# Side-chain changes in a minibinder against a RelE/ParE family toxin

A lone tryptophan, set on a strand near a lysine- and glutamine-bearing loop, distinguished the binding site on the target, a type II toxin-antitoxin system RelE/ParE family toxin.

Target sequence: MTRRGDEVPRPRPWSVRAADRSAGDGWDKLTAQYPEAADRAWVAITSDPRRTDGRQHRLKGQLGSVTVAAEEIEHWQFEVLSGGRLWYGIDDANRTIWITAATIGHPSQTDIGRRRKR

Starting 73-residue minibinder: QKSVKEQQEEVIREFEEVLKKNPHLKIVDGNVEEQVQAAVMDQGVSYEEYLAMSDEELLQKMKEALEKLKAKQ

Predicted starting complex, target first:
């Protein structure tokens, strides 16, 4: 029974967890340097982990699966900042997004100015 | 007779073997699949081109990325 002042939780939330230590280190570096970008990525992914748009997609072919805790799950990518990437697996059974890797990227000034390839 | 997916699996395994012997060549501190993905995209593939790739086109890009990696050994 929810009472006045009680926290009202999101029903059926996605948990977000690190798949291993290196994934956790990548996430920690991202949040330490770019906390607002990390927050936006977290919200976007947990709002719809299967959205496909110019920022987020499933990896193609055999790259589109990854093993986490002995389970083979869908492998996805989210673009963070210019040139950074956040990779994750979708674990529907446990309603968990497993961060598998994160990079902040190293965009050159040329890369920043030429995002679209011909 | 090997399917395109089986050939992709083989390329991934070869990538992993090269990176195991040459850890300084890693682009991403993560799974080999992430290494291969990053290497394919680093060939200058646009987001639109990536989304439009067939399995066969992806395999060809993966093979090209593997050859570049091997050349750096």
């Amino acid at each position: 029974m929810t009472r006045r002042g009680d926290e009202v939780p999101r029903p059926r939330p996605w948990s977000v967890r690190a798949a291993d230590r290196s994934a956790g280190d990548g996430w920690d570096k991202l949040t330490a340097q770019y906390p607002e970008a990390a927050d936006r990525a977290w919200v976007a992914i947990t709002s719809d982990p299967r959205r496909t748009d110019g920022r987020q997609h499933r990896l193609k072919g055999q790259l589109g699966s990854v093993t986490v805790a002995a389970e083979e799950i869908e492998h996805w990518q989210f673009e963070v900042l210019s040139g950074g990437r956040l990779w994750y697996g979708i674990d529907d059974a446990n309603r968990t997004i497993w961060i598998t890797a994160a990079t902040i990227g190293h965009p050159s000034q040329t890369d920043i100015g030429r995002r679209r390839k011909r | 007779q090997k399917s395109v997916k089986e050939q992709q699996e083989e390329v991934i395994r070869e990538f992993e073997e090269v990176l195991k012997k040459n850890p300084h060549l890693k682009i991403v501190d993560g799974n080999v699949e992430e290494q291969v993905q990053a290497a394919v995209m680093d060939q200058g593939v646009s987001y639109e081109e990536y989304l439009a790739m067939s399995d066969e086109e992806l395999l060809q890009k993966m093979k090209e990325a593997l050859e570049k990696l091997k050349a750096k050994q």

All structures and effects on binding were a prediction model's presumably reasonable guesses, not measurements. Each variant was made from the best design so far, called the parent.

(1) A38->Y + Y50->W + M53->D changed an alanine grazing target R85 and two residues that hydrogen-bonded to target K60, with Y50 also lying against target H57. So altered, the binder was predicted to bind far less readily. It had no reliable placement, possibly because its hold on K60 was disturbed, although no change was isolated.

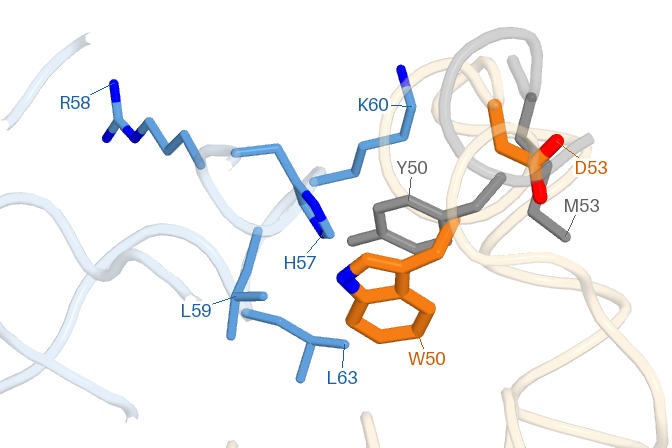
Y50->W + M53->D laid onto the parent's pose near target H57 and K60, with old side chains gray, new ones orange and target residues blue. Here and below, any dashes link polar atoms that lie close in one sampled model; the discussion ignores those that don't recur across predictions.

(2) E34->T shortened a helix 2 glutamate that hydrogen-bonded to target H75 and T100 and rested against W87 and A101. With this change, predicted affinity fell sharply. Threonine kept only the W87 and A101 contacts and was probably too short to reach the polar partners. A new salt bridge from binder D29 to target K29 did not compensate.

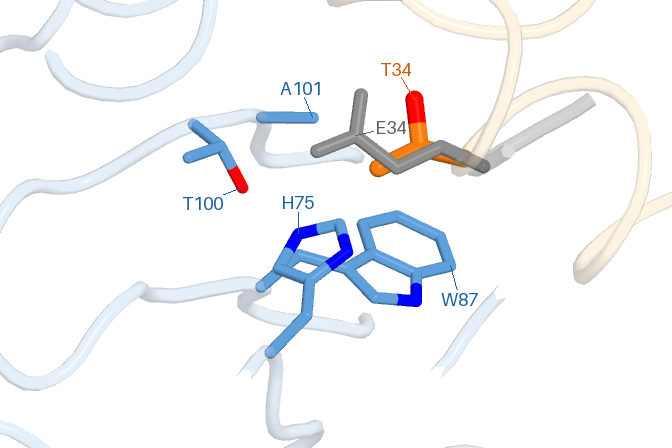
E34->T beside target H75, W87, T100 and A101.

(3) Y47->L + E49->P + M62->V replaced a helix 3 tyrosine contacting target D53, G54 and H57, a glutamate without steady contacts, and a methionine brushing target L63. Benchmarked against the parent, the variant ranked far lower for predicted binding. No dependable pose emerged. Proline may have strained helix 3, but its effect could not be separated.

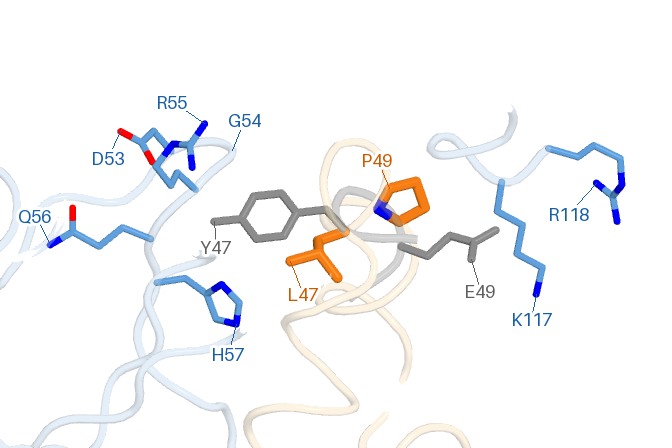
Y47->L + E49->P laid onto the parent's pose near target D53, G54 and H57.

(4) D55->I changed a helix 4 aspartate that only skimmed target G61. In the model, the variant seemed to bind far less strongly than the parent. Its position was uncertain, and so slight a contact did not explain the loss.

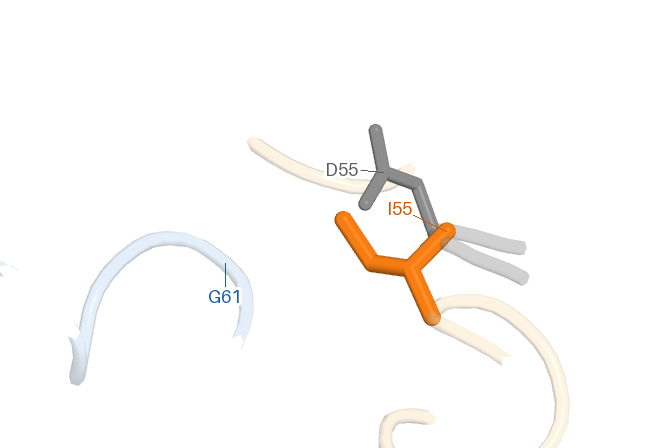
D55->I beside target G61.

(5) E9->Y replaced a helix 1 glutamate lying against target Q62. Set against the parent, the variant was a far weaker predicted binder. It lacked a trustworthy pose; perhaps the bulky ring fitted poorly beside the target loop.

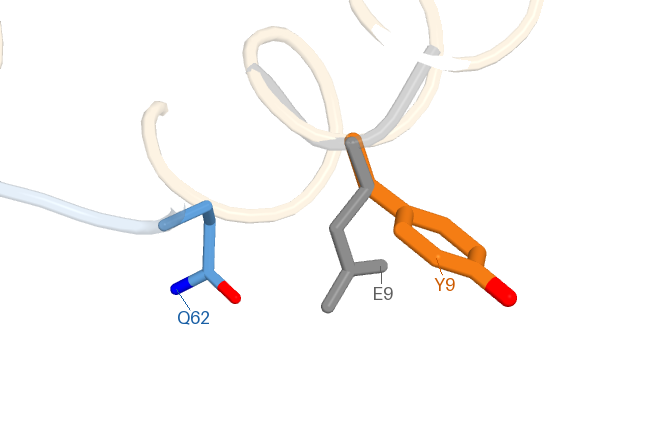
E9->Y laid onto the parent's pose near target Q62.

(6) Q8->Y + E34->L + Q37->T changed residues that, respectively, hydrogen-bonded to the target Q62 backbone, hydrogen-bonded to target H75 and T100, and touched target L59. With these changes, computed affinity dropped steeply. The binder shifted, gaining contact between its A38 and target R85 while helix 1 largely released Q62. Leucine met H75 and W87 without hydrogen bonds. Any of these losses could have contributed.

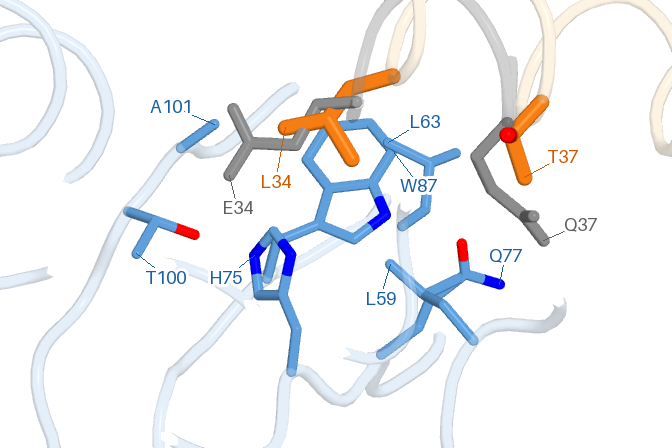
E34->L + Q37->T beside target L59, H75 and W87.

(7) E9->Y + E34->L + Y47->Q replaced the partners of target Q62, of H75 and T100, and of the D53 backbone, respectively. The binder's modelled affinity fell greatly. No pose was reliable, and E9->Y, already costly alone, may have been sufficient cause.

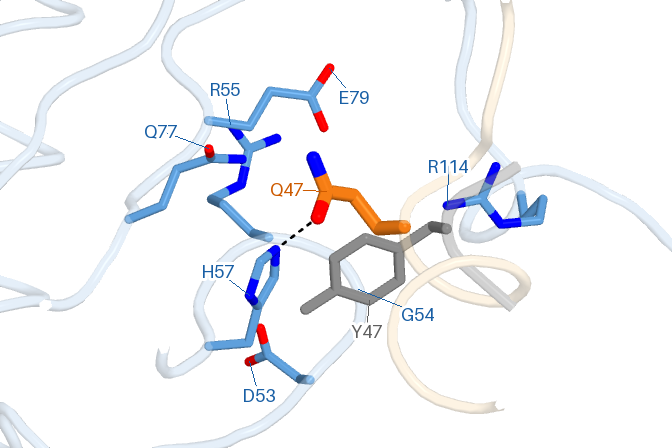
Y47->Q beside target D53, G54 and H57.

(8) I12->V + D29->N + E49->L altered a helix 1 isoleucine against target Q62 and L63, a loop aspartate grazing target S22 and A101, and a glutamate with no steady partner. Compared with the parent, the variant ranked far lower for expected binding. It could not be placed confidently, leaving the cause unresolved.

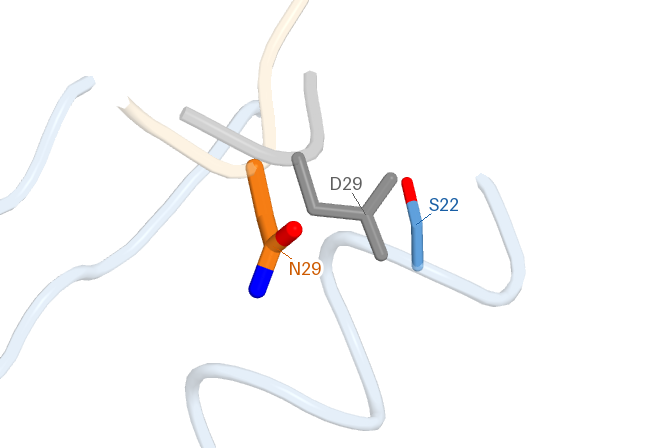
D29->N laid onto the parent's pose near target S22.

(9) I12->M changed only the isoleucine against target Q62 and L63. The prediction suggested much weaker binding than the parent's. No credible pose resulted. Flexible methionine may have filled this space less well than branched isoleucine.

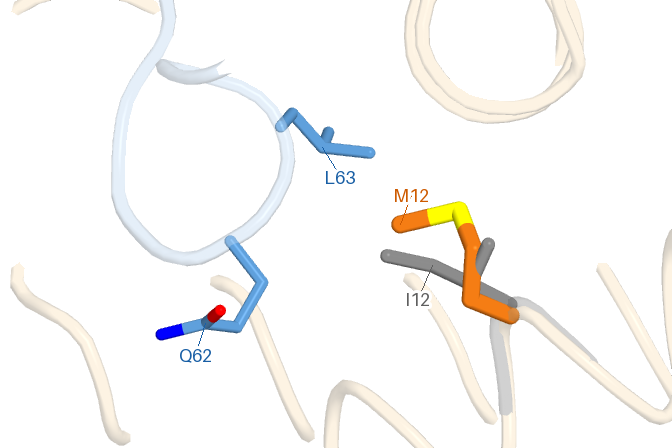
I12->M laid onto the parent's pose near target Q62 and L63.

(10) E34->L, now alone, removed the carboxylate that hydrogen-bonded to target H75 and T100. Relative to the parent, the variant was a much weaker binder in the model. Leucine still touched target H75, W87 and T100, which suggested, as threonine had, that packing could not replace the hydrogen bonds.

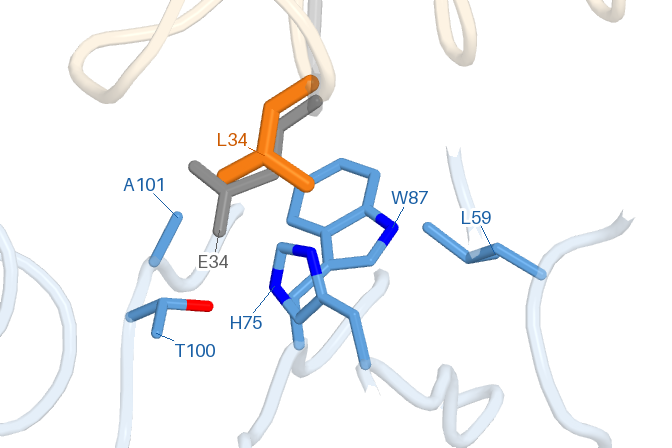
E34->L beside target H75, W87 and T100.

(11) Q37->F replaced a helix 2 glutamine resting on target L59. Carrying this change, the binder was expected to bind far less readily. Its placement was unreliable. A rigid, nonpolar ring may have crowded this partly polar patch.

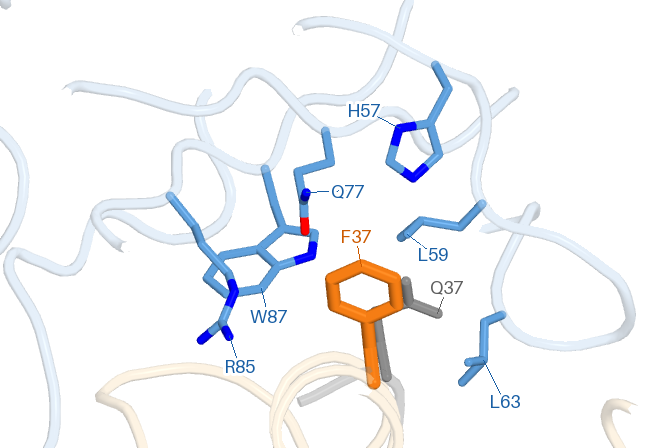
Q37->F beside target L59, Q77 and W87.

(12) Y47->V replaced the helix 3 tyrosine that hydrogen-bonded to the target D53 backbone and lay against G54 and H57. With this change, predicted affinity rose greatly, and the variant became the parent. Valine gave up D53 but kept G54 and H57, while binder A38 gained contact with target W87 and binder L51 with target T52. The smaller side chain probably let the binder settle closer. Leucine and glutamine had been tried here only alongside other changes, so neither tested that idea.

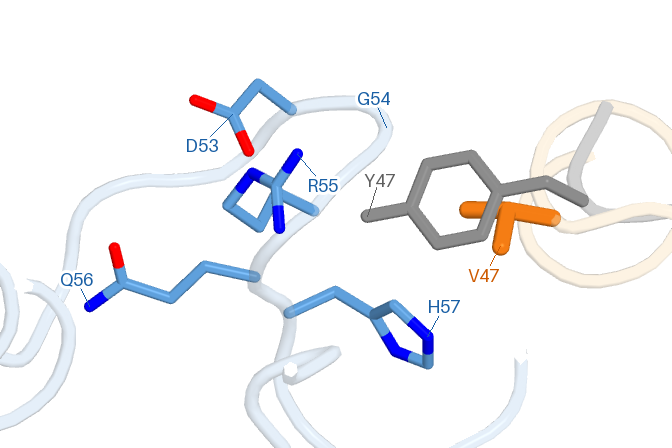
Y47->V beside target D53, G54 and H57.

(13) K26->R + I27->K + E33->K changed a loop lysine without steady contacts, its neighbour grazing target T103, and a helix 2 glutamate against target L63. Benchmarked against the parent, the variant ranked higher for predicted binding, and all three changes were carried forward. K33 kept L63 and hydrogen-bonded to the backbone of target Q62 and S65. Binder N31 gained target V66, while binder Q37 lost contact with target W87. Because R26 and K27 had no steady partners, donation from K33 to backbone carbonyls was a plausible explanation, though never isolated.

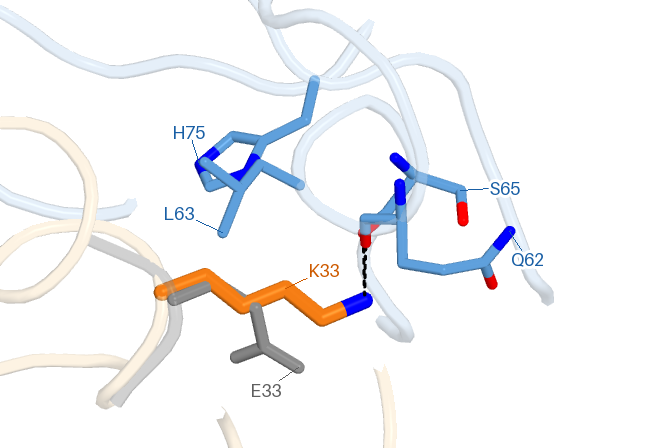
E33->K beside target Q62, L63 and S65.

(14) K5->T + E34->H + Q37->V replaced a lysine against target Q62, the glutamate bonded to target H75 and T100, and a glutamine now hydrogen-bonded to target Q77. The modelled variant appeared to bind far less strongly than the parent. None of the new residues held a steady contact, and binder N31 left target V66, consistent with helix 2 losing its polar anchors.

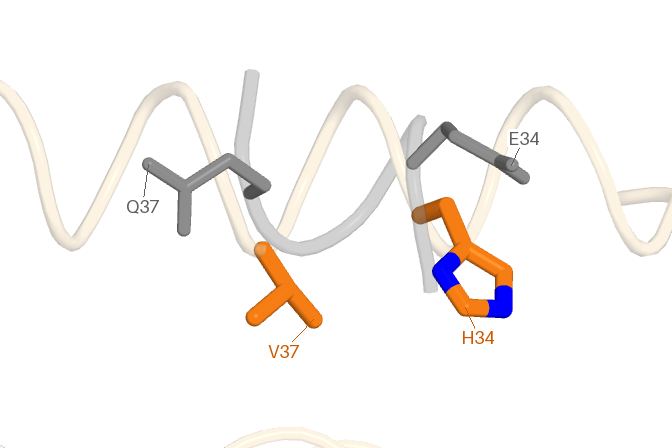
E34->H + Q37->V with the parent laid onto the new pose and no target residue near enough to draw.

(15) Q8->F + D29->T + Y50->A changed a glutamine bonded to the target Q62 backbone, an aspartate skimming target S22, T100 and A101, and a tyrosine that covered target H57, L59 and K60 and bonded to the K60 backbone. Set against the parent, the variant was a far weaker computed binder. F8 lay against target G61 and Q62, T29 kept the light contacts, and A50 only brushed H57 and K60. Binder V47 gained target E79, but binder I12 lost Q62. Losing the backbone hydrogen bonds and the tyrosine's packing probably outweighed the gains.

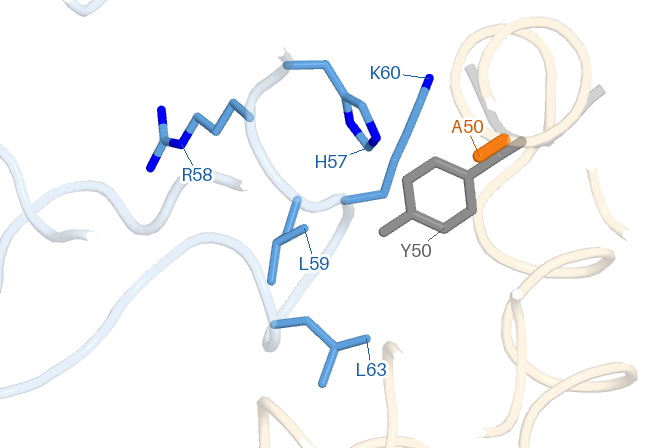
Y50->A beside target H57, L59 and K60.

(16) K27->R + E34->R + Q37->R replaced a loop lysine lacking steady contacts and the helix 2 partners of target H75, T100 and Q77. With these arginines, the binder was predicted to bind much less readily. No pose was dependable. Long cationic side chains near target R85 may have been unfavorable, although none was tested singly.

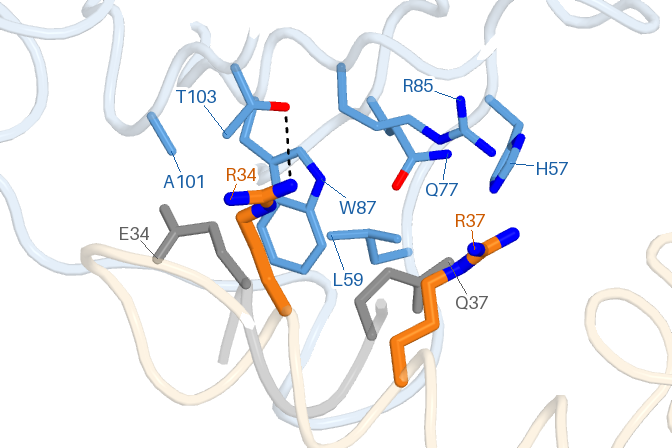
E34->R + Q37->R beside target Q77, R85 and W87.

(17) K5->L + K27->I + K33->Y replaced three lysines: one against target Q62, one without steady contacts, and one bonded to the target Q62 and S65 backbone. With these changes, expected affinity fell, though less steeply than in the earlier losses. In a shifted pose, L5 met target G61 and Q62, bonding to the latter through its own backbone, I27 grazed target T103, and Y33 lay against target L63, V66 and H75. The K33 hydrogen bonds disappeared, as did binder I12's contact with Q62 and binder N31's with V66, which together may explain the decline.

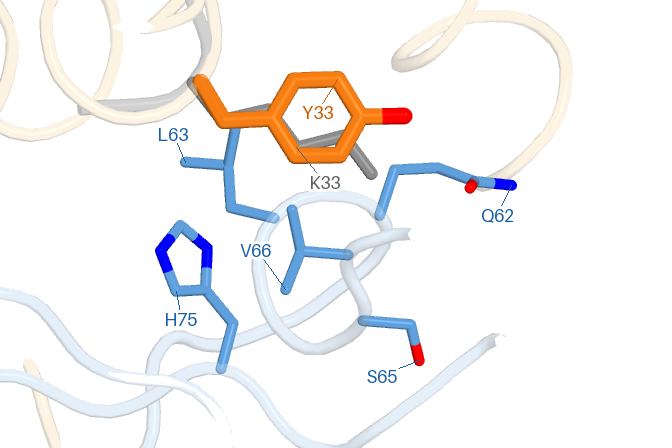
K33->Y beside target Q62, L63, S65, V66 and H75.

The best design was variant 13, carrying K26->R + I27->K + E33->K + Y47->V. Its interface was modelled with confidence, and its predicted binding ranked far above that of the start.

Final sequence: QKSVKEQQEEVIREFEEVLKKNPHLRKVDGNVKEQVQAAVMDQGVSVEEYLAMSDEELLQKMKEALEKLKAKQ

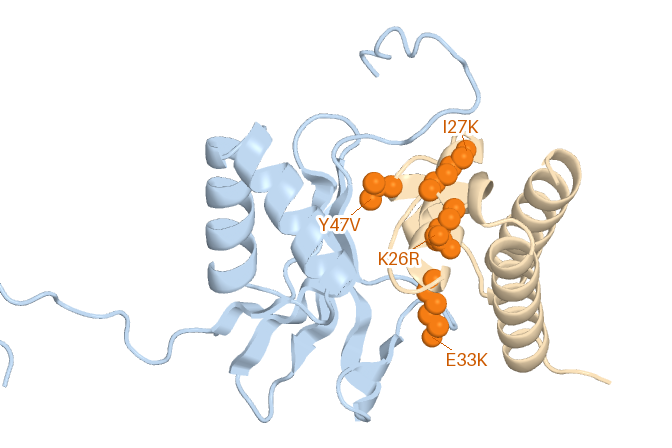
The final complex, with the target pale blue, the binder pale orange and side chains differing from the start as orange spheres.

Overall, the predictions favored a binder that combined specific hydrogen bonds with close packing. On the target's strands, they favored glutamate at binder position 34, bonded to H75 and T100 beside W87, and glutamine at 37, reaching L59 and Q77. Against target G54 and H57, compact valine at 47 was strongly preferred to tyrosine.

Along the target loop around K60, Q62 and L63, single changes supported keeping binder E9, I12 and D55. Combined changes pointed, less certainly, to side chains able to hydrogen-bond to the target backbone: glutamine at 8, lysine at 33 and tyrosine at 50. The predictions disfavored replacing the carboxylate at 34, placing aromatic rings at 9 or 37, and assuming that a lightly contacting residue such as binder D55 was free to change.